# Reading a minibinder's interface with a tRNA methyltransferase

The starting design is a 64-residue minibinder that lays its second and third helices across strands and nearby loops of its target, tRNA (adenine(37)-N6)-methyltransferase.

Target sequence: MQIVFESVGTVRNCVKEKKDTGWGEDISEIVLDEALSQGLTGLSDFSHVLVVCYLDKAHFELSRHLVRRPQGRDNMPMVGIFAQRAKDRPNPIGITACELLGVSDNVVTVRGLDAIDGTPVLDIKPYFPMYDCREDAVIPQWVSRLMEHYF

Starting binder: SELRRELRRLVDEFIELVKGKPTPQDEILIRMFRRFLKQPDPSEAALKRVRRVVRRAIRAARAR

Co-folded model of the target and the binder:
Amino acid sequence: MQIVFESVGTVRNCVKEKKDTGWGEDISEIVLDEALSQGLTGLSDFSHVLVVCYLDKAHFELSRHLVRRPQGRDNMPMVGIFAQRAKDRPNPIGITACELLGVSDNVVTVRGLDAIDGTPVLDIKPYFPMYDCREDAVIPQWVSRLMEHYF
Amino acid sequence: SELRRELRRLVDEFIELVKGKPTPQDEILIRMFRRFLKQPDPSEAALKRVRRVVRRAIRAARAR
């Protein structure tokens, strides 16, 4: 079954190329379709948002990406694609909790979005700790190694 | 309002502080601050959040 989405906006920032480090200080604008601007009503009252992106430059190959070492690192285990957050996945959807810096007109400004300039945006949701955070979550140690310098 | 006037003073301070050598990210923030200040009735929560953002931007610019 094919599912078709239309982007709601586009990322605008100063990051032109893929990277695996230093995303935490990057400031990005999300420029919405002007017809959707009123959908931002009330968003300014939140400190954080979830940004859902389509990672249009990702390329999934079943034989290479279904099970792989995260980032190709030798000190990482072989991990199935649904047990990691690699971009080269069947549907390259990225989900990032970002600090909300401002909302004006059709533009949402955020910090910490791990997407390059021009990335299509599929959705924005307010961050709710009750939905989005599980403080008692357990993760394997390799995730801590992977994420050490990512943000 | 008093919070809105304080925010305008802080935004003017940030713009003056980075004048002549703004980074690309400073330019994104300045656009956001100017657009925000044109809104007729921002909520108190939104005003406080943007005030926190400009204060952080001023501190970061002074540390450079």
């Amino acid at each position: 079954m094919q599912i078709v989405f239309e982007s709601v906006g586009t990322v605008r920032n100063c990051v032109k190329e893929k990277k695996d480090t230093g995303w935490g200080e990057d400031i990005s604008e999300i420029v919405l379709d002007e017809a959707l601007s009123q959908g931002l009503t009330g968003l300014s009252d939140f400190s954080h948002v979830l940004v859902v992106c389509y990672l249009d430059k990702a390329h999934f190959e079943l034989s290479r990406h279904l099970v792989r070492r995260p980032q190709g690192r030798d000190n990482m285990p072989m991990v199935g694609i649904f047990a990691q957050r690699a971009k080269d996945r069947p549907n390259p959807i990225g989900i990032t909790a970002c600090e909300l810096l401002g909302v004006s007109d059709n533009v949402v400004t955020v910090r910490g979005l791990d997407a390059i300039d021009g990335t299509p945006v599929l959705d924005i949701k307010p961050y709710f700790p009750m939905y989005d955070c599980r403080e008692d979550a357990v993760i394997p140690q390799w995730v801590s190694r992977l994420m050490e310098h990512y943000f | 309002s008093e919070l809105r006037r304080e925010l305008r003073r802080l935004v003017d301070e940030f713009i003056e502080l980075v004048k002549g050598k703004p980074t690309p990210q400073d330019e994104i923030l300045i656009r956001m601050f100017r657009r925000f200040l044109k809104q007729p009735d921002p909520s108190e929560a939104a005003l406080k959040r943007v005030r926190r953002v400009v204060r952080r931007a001023i501190r970061a610019a002074r540390a450079r």

On the binder's helix 2, Gln25 hydrogen-bonds to the target backbone, Ile28, Leu29 and Met32 supply nonpolar contact, and Arg31 and Arg35 pair with target Glu29. On helix 3, Arg49 bonds to the target backbone and Arg56 forms salt bridges with target Glu25 and Glu99.

All structures here are predicted, and the outcomes are computed from their interfaces rather than measured. Each trial edits the binder and is compared with the parent, the best design so far.

## The front of helix 2

What happens when the starting design takes p.Gln25Met, p.Ile28Leu and p.Ala46Leu?

The variant ranks far lower. Originally, Gln25 bonds to the backbone of target Glu25 and Ile27, Ile28 rests against target Ile27 and Glu29, and Ala46 meets target Ser44. The variant has no reliable placement. Methionine lacks glutamine's hydrogen-bonding amide, which may matter, but no edit is isolated.

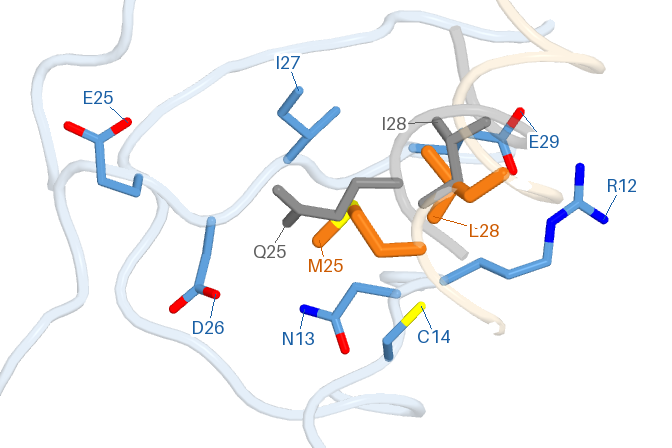
Binder edits p.Ile28Leu and p.Gln25Met near target Glu25, Ile27 and Glu29, with old side chains gray, new ones orange and target residues blue. Dashes in these pictures mark polar contacts in a single prediction; the text follows the consensus of the predictions, so the two can differ.

How do p.Pro24Gly and p.Met32Leu fare together?

The calculation favors them, and both enter the parent. Leu32 covers the same target patch as methionine: Leu101, Gly102 and Thr109. Gly24 only grazes target Cys14, where proline nestled, and binder Arg49 loses some packing. These contacts do not explain the gain, though the less flexible leucine may settle more readily.

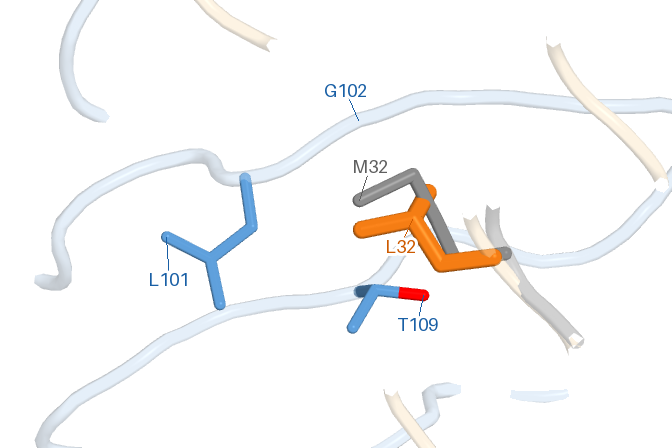
Binder edit p.Met32Leu beside target Leu101, Gly102 and Thr109.

What follows from p.Gly24Pro with p.Gln25Leu?

Predicted affinity is much lower, and the binder cannot be placed with confidence. The starting design accommodated proline, so suspicion falls on Leu25, whose side chain cannot replace glutamine's hydrogen bonds to the target backbone.

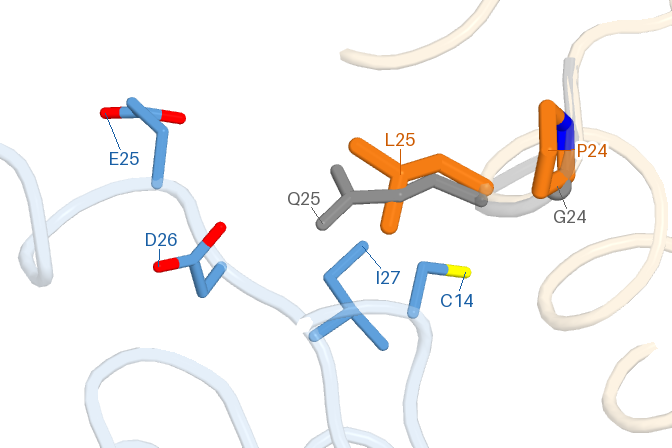
Binder edits p.Gln25Leu and p.Gly24Pro near target Cys14, Glu25 and Ile27.

## Side chains facing the target's strands

Where do p.Leu29Met and p.Arg49Gln leave the design?

They are predicted to weaken binding greatly. Met29 still leans on target Ile27. Arg49 had bonded to the backbone of target Ser44 and Phe46, whereas the shorter, neutral Gln49 bonds at target Leu100. Arginine's reach and multiple hydrogen-bond donors may be hard to replace.

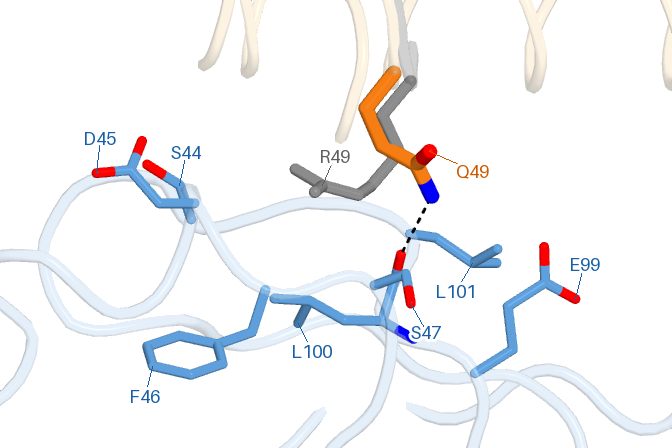
Binder edit p.Arg49Gln among target Ser44, Phe46 and Leu100.

Consider p.Leu29Met, p.Leu32Ile and p.Arg56Lys: how do they compare with the parent?

They rank far below it, with no dependable docking arrangement. The parent uses these positions to contact target Ile27, the patch around target Gly102, and target Glu25 and Glu99. Each edit preserves chemical class, so shape may matter as well as charge or greasiness.

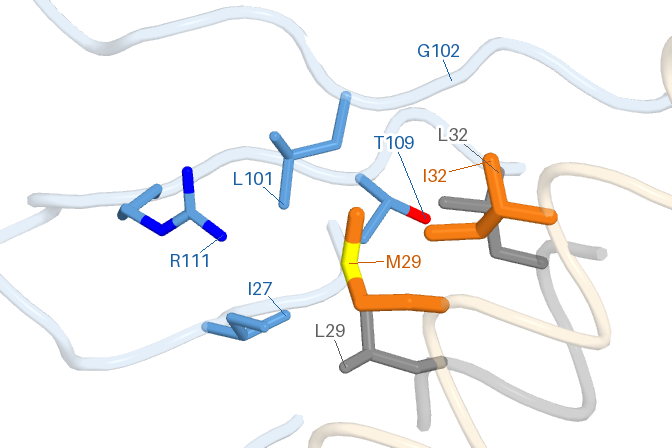
Binder edits p.Leu32Ile and p.Leu29Met near target Ile27, Leu101, Gly102 and Thr109.

What does the calculation make of p.Ile28His and p.Arg31His?

It strongly disfavors them and leaves the binder's position uncertain. Histidine is more polar than the Ile28 that lay against target Ile27. It is also usually uncharged, making it an unlikely substitute for Arg31 in the salt bridge to target Glu29.

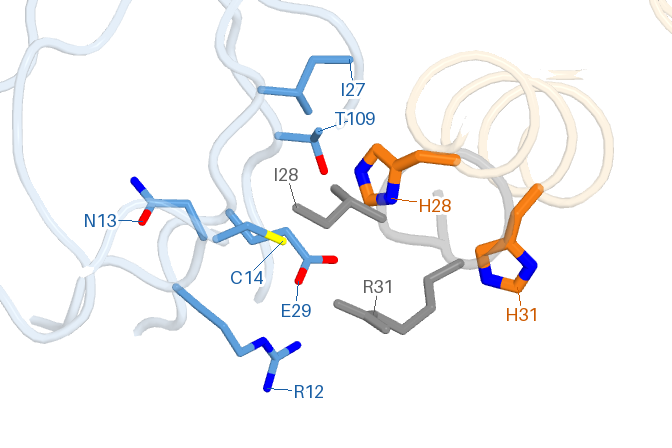
Binder edits p.Ile28His and p.Arg31His near target Arg12, Ile27 and Glu29.

What is the effect of p.Gln25Asn, p.Arg35Trp and p.Gln39Asp?

The ranking is essentially unchanged, so the parent stays. Asn25 preserves glutamine's bonds to the target backbone. Trp35 keeps contact with target Ser104, giving up both the salt bridge to target Glu29 and an unfavorable closeness to target Arg12. In the binder's loop, Asp39 loses glutamine's bond to the backbone of target Val103. Gains and losses may cancel.

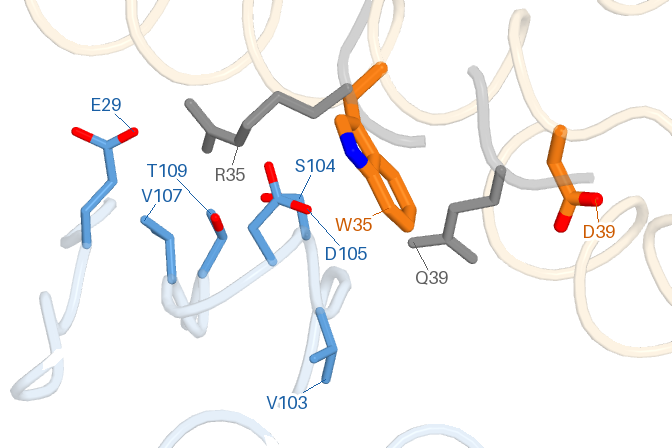
Binder edits p.Arg35Trp and p.Gln39Asp near target Glu29, Val103 and Ser104.

And if p.Arg35Trp is combined with p.Val50Gln?

Predicted affinity is higher, and this pair is carried forward. Arginine's salt bridge goes, but Trp35 spreads over target Val103, Ser104 and Asp105 and hydrogen-bonds to Asp105. On helix 3, Val50 only brushed target Leu101, while Gln50 bonds to its backbone. Either edit could contribute, and together they prevail even though binder Gln39 loses its bond.

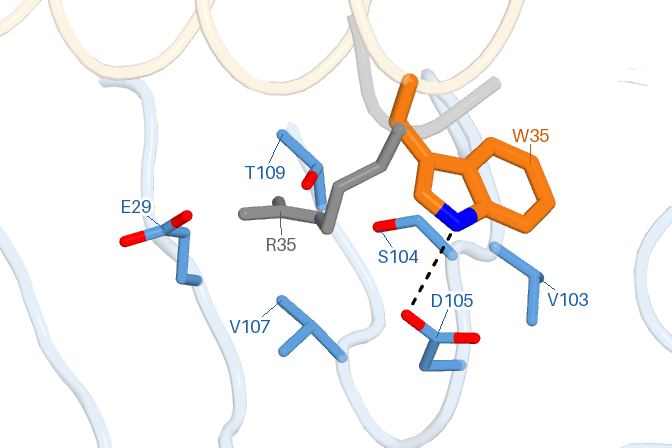
Binder edit p.Arg35Trp beside target Val103, Ser104 and Asp105.

How does the parent respond to p.Gln25Phe and p.Arg31Pro?

Its rank drops sharply, and no convincing complex emerges. Phenylalanine cannot make Gln25's side-chain hydrogen bonds. Proline removes the charge that paired with target Glu29 and may also distort helix 2.

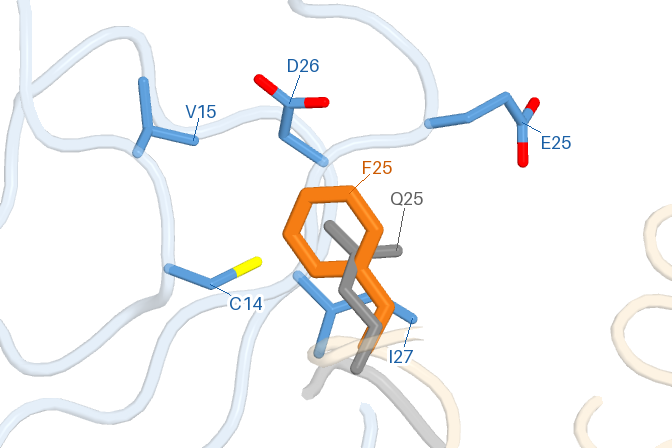
Binder edit p.Gln25Phe near target Glu25, Asp26 and Ile27.

What comes of p.Leu32Phe, p.Trp35Arg and p.Leu47Met?

The set is heavily disfavored by the calculation. Phe32 touches the same target residues as leucine, though its ring may fit less well. Arg35 regains the salt bridge to target Glu29 but lacks tryptophan's contacts with target Val103 and Asp105. Neither residue at binder position 47 makes lasting contact.

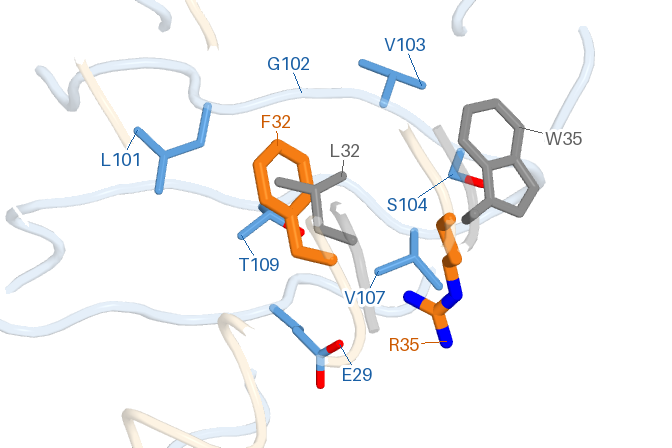
Binder edits p.Leu32Phe and p.Trp35Arg near target Glu29, Gly102, Ser104 and Thr109.

## Helix 3 and its neighbors on helix 2

How do p.Arg49Ile and p.Arg56Phe affect the prediction?

They point to much weaker binding. Ile49 lies against target Asp45, Phe46 and Ser47 without arginine's backbone bonds. Phe56 still contacts target Arg111 but forfeits the salt bridges to target Glu25 and Glu99, and binder Trp35 lets go of target Asp105. Nonpolar contact appears to be poor compensation on this polar surface.

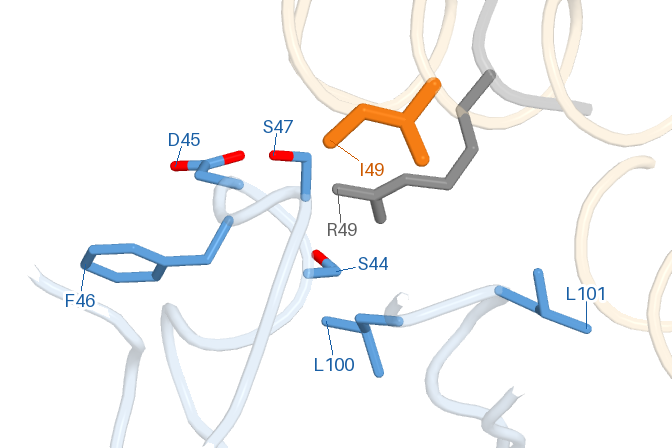
Binder edit p.Arg49Ile beside target Asp45, Phe46 and Ser47.

Where does a design with p.Leu32Thr and p.Trp35Tyr rank?

It falls far below the parent. Thr32 trades leucine's nonpolar coverage for a hydrogen bond to target Thr109. Of tryptophan's partners, Tyr35 retains only target Ser104, and binder Gln50 loses its backbone bond. The smaller side chains probably leave this strand surface poorly covered.

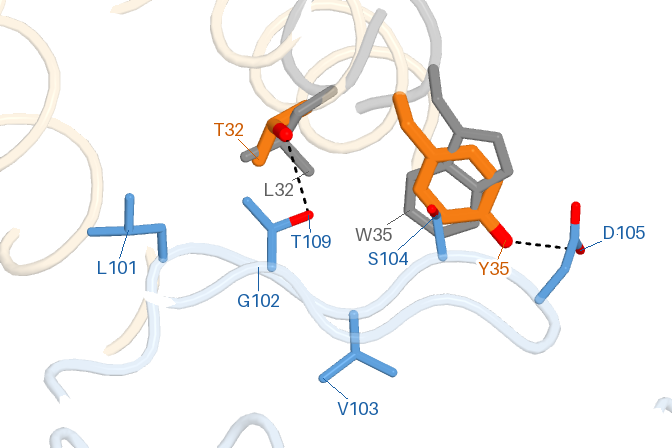
Binder edits p.Trp35Tyr and p.Leu32Thr near target Ser104, Asp105 and Thr109.

What about p.Arg31Met, p.Arg49His and p.Gln50Val?

Predicted affinity falls steeply, and the model offers no trustworthy placement. The replaced side chains had supplied a salt bridge to target Glu29 and bonds to the backbone of target Ser44, Phe46 and Leu101. Removing these polar links together may be too much, though their shares cannot be separated.

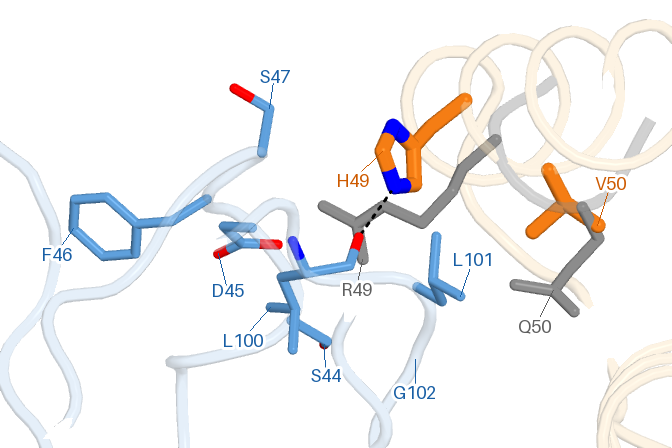
Binder edits p.Arg49His and p.Gln50Val near target Ser44, Phe46 and Leu101.

How does the combination of p.Gln25Ala, p.Leu29Met and p.Gln50Lys do?

It ranks much lower. Ala25 and Met29 both touch target Ile27, but Gln25's backbone bonds are gone, and Lys50 finds no steady partner in place of target Leu101. Binder Trp35 and Arg49 also lose hydrogen bonds, suggesting a wider loosening of the interface.

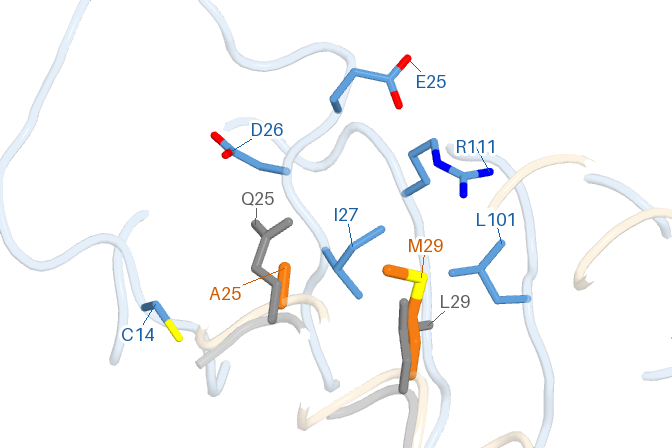
Binder edits p.Gln25Ala and p.Leu29Met near target Glu25, Asp26 and Ile27.

What results from p.Arg31Glu, p.Arg49Leu and p.Arg52Met?

The calculation disfavors them by a wide margin. Glu31 puts a negative charge beside target Glu29, likely turning attraction into repulsion. Leu49, like isoleucine before it, offers packing in place of backbone bonds. Met52 loses arginine's faint contact with target Glu99, and binder Arg56 parts from target Glu25.

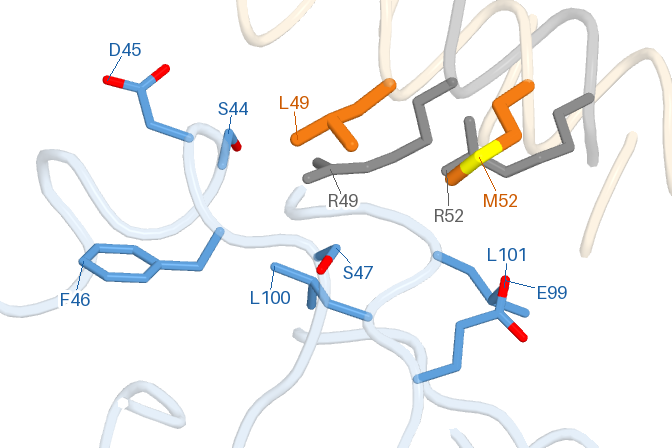
Binder edits p.Arg49Leu and p.Arg52Met near target Ser44, Phe46 and Glu99.

What do p.Leu32Ile and p.Val53Thr do to the design?

They are predicted to weaken binding substantially. Ile32 keeps target Gly102 but loses Leu101 and Thr109, perhaps because it branches closer to the backbone. The more polar Thr53 only skims target Leu101, where valine sat snugly. Hydrogen bonds from binder Trp35, Arg49 and Gln50 disappear too.

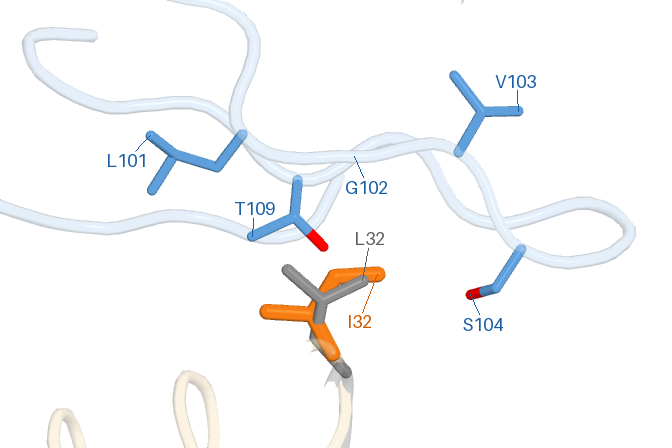
Binder edit p.Leu32Ile beside target Leu101, Gly102 and Thr109.

## The polar rim

How is the parent affected by p.Gln25Asn, p.Ala45Arg and p.Val54Ala?

The variant ranks higher and becomes the parent. Asn25 maintains the bonds to the backbone of target Glu25 and Ile27. Where Ala45 had no stable partner, Arg45 reaches target Asp45 to form a salt bridge. Binder position 54 stays off the interface, and binder Val53 loses its packing against target Leu101. The added charge pair is a plausible source of the gain, but it is not tested alone.

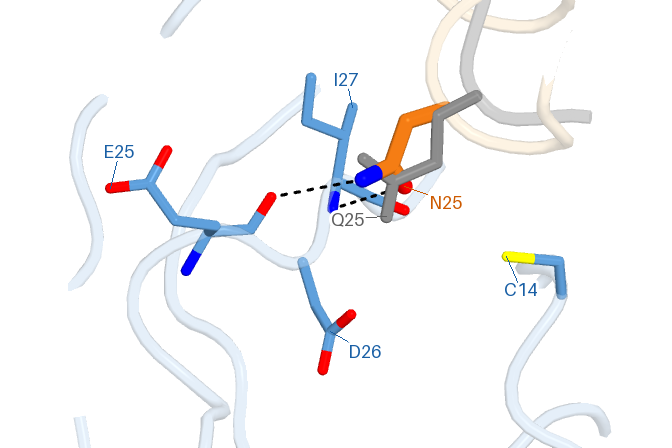
Binder edit p.Gln25Asn beside target Glu25, Asp26 and Ile27.

What does the calculation say about p.Arg31Gln with p.Arg56Asn?

It disfavors the pair. Gln31 makes only glancing contact with target Glu29, and Asn56 no longer reaches target Glu25 or Glu99. Both arginines sat near positive target residues, Arg12 and Arg111 respectively, but relieving that repulsion apparently does not repay the lost salt bridges.

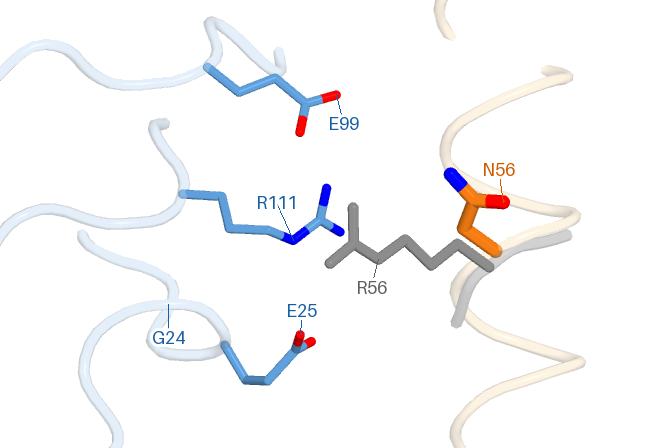
Binder edit p.Arg56Asn near target Glu25, Glu99 and Arg111.

And when p.Arg56Asn accompanies p.Leu29Phe?

Predicted affinity is lower than the parent's. Phe29 rests on target Ile27 as leucine did, while Asn56 again loses the salt bridges and binder Arg49 slips off target Leu101. The edit shared with the previous trial suggests that position 56 benefits from a long, positive side chain.

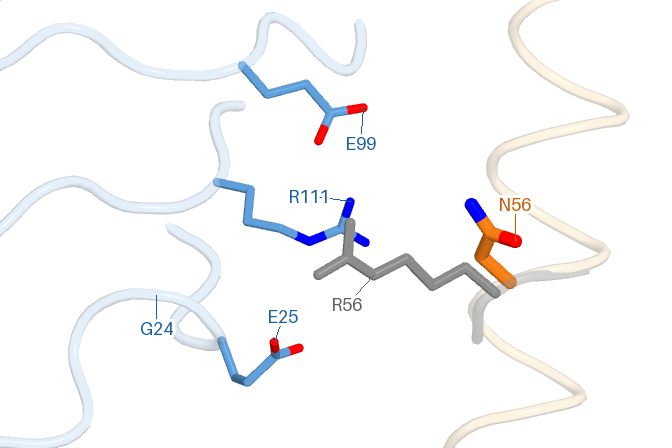
Binder edit p.Arg56Asn with target Gly24, Glu25, Glu99 and Arg111.

## The resulting complex

The best design overall carries p.Pro24Gly, p.Gln25Asn, p.Met32Leu, p.Arg35Trp, p.Ala45Arg, p.Val50Gln and p.Val54Ala. It ranks far above the starting design, and its interface is predicted with confidence.

Final binder: SELRRELRRLVDEFIELVKGKPTGNDEILIRLFRWFLKQPDPSERALKRQRRVARRAIRAARAR

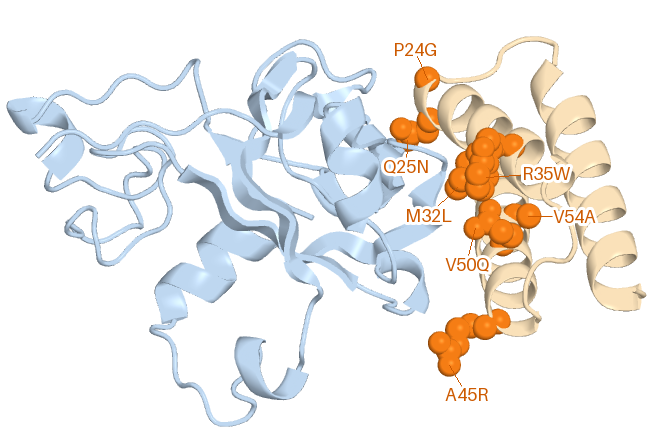
The whole final complex, with the target pale blue, the binder pale orange and side chains that differ from the start as orange spheres.

## What this target wants from a binder

The predictions favor a nonpolar center held by polar links, although every trial combines edits and single-position preferences remain inferences.

On binder helix 2, they favor an amide, asparagine or glutamine, at position 25 to bond with the backbone of target Glu25 and Ile27. Binder Ile28 and Leu29 cover target Ile27, and Leu32 fits over target Leu101, Gly102 and Thr109. Binder Trp35 supplies a broad ring and a hydrogen-bond donor for target Ser104 and Asp105.

On helix 3, they favor Arg49 for the backbone of target Ser44 and Phe46, and Gln50 for that of target Leu101. Around the rim, arginines suit the acidic groups: binder Arg31 pairs with target Glu29, binder Arg45 with target Asp45, and binder Arg56 with target Glu25 and Glu99.

The changes to avoid, by these calculations, are nonpolar side chains at binder position 25, replacement of the arginines at 31, 49 and 56, and isoleucine, threonine or phenylalanine at 32. Methionine at 29 also appears only in designs that rank far lower, always alongside other edits.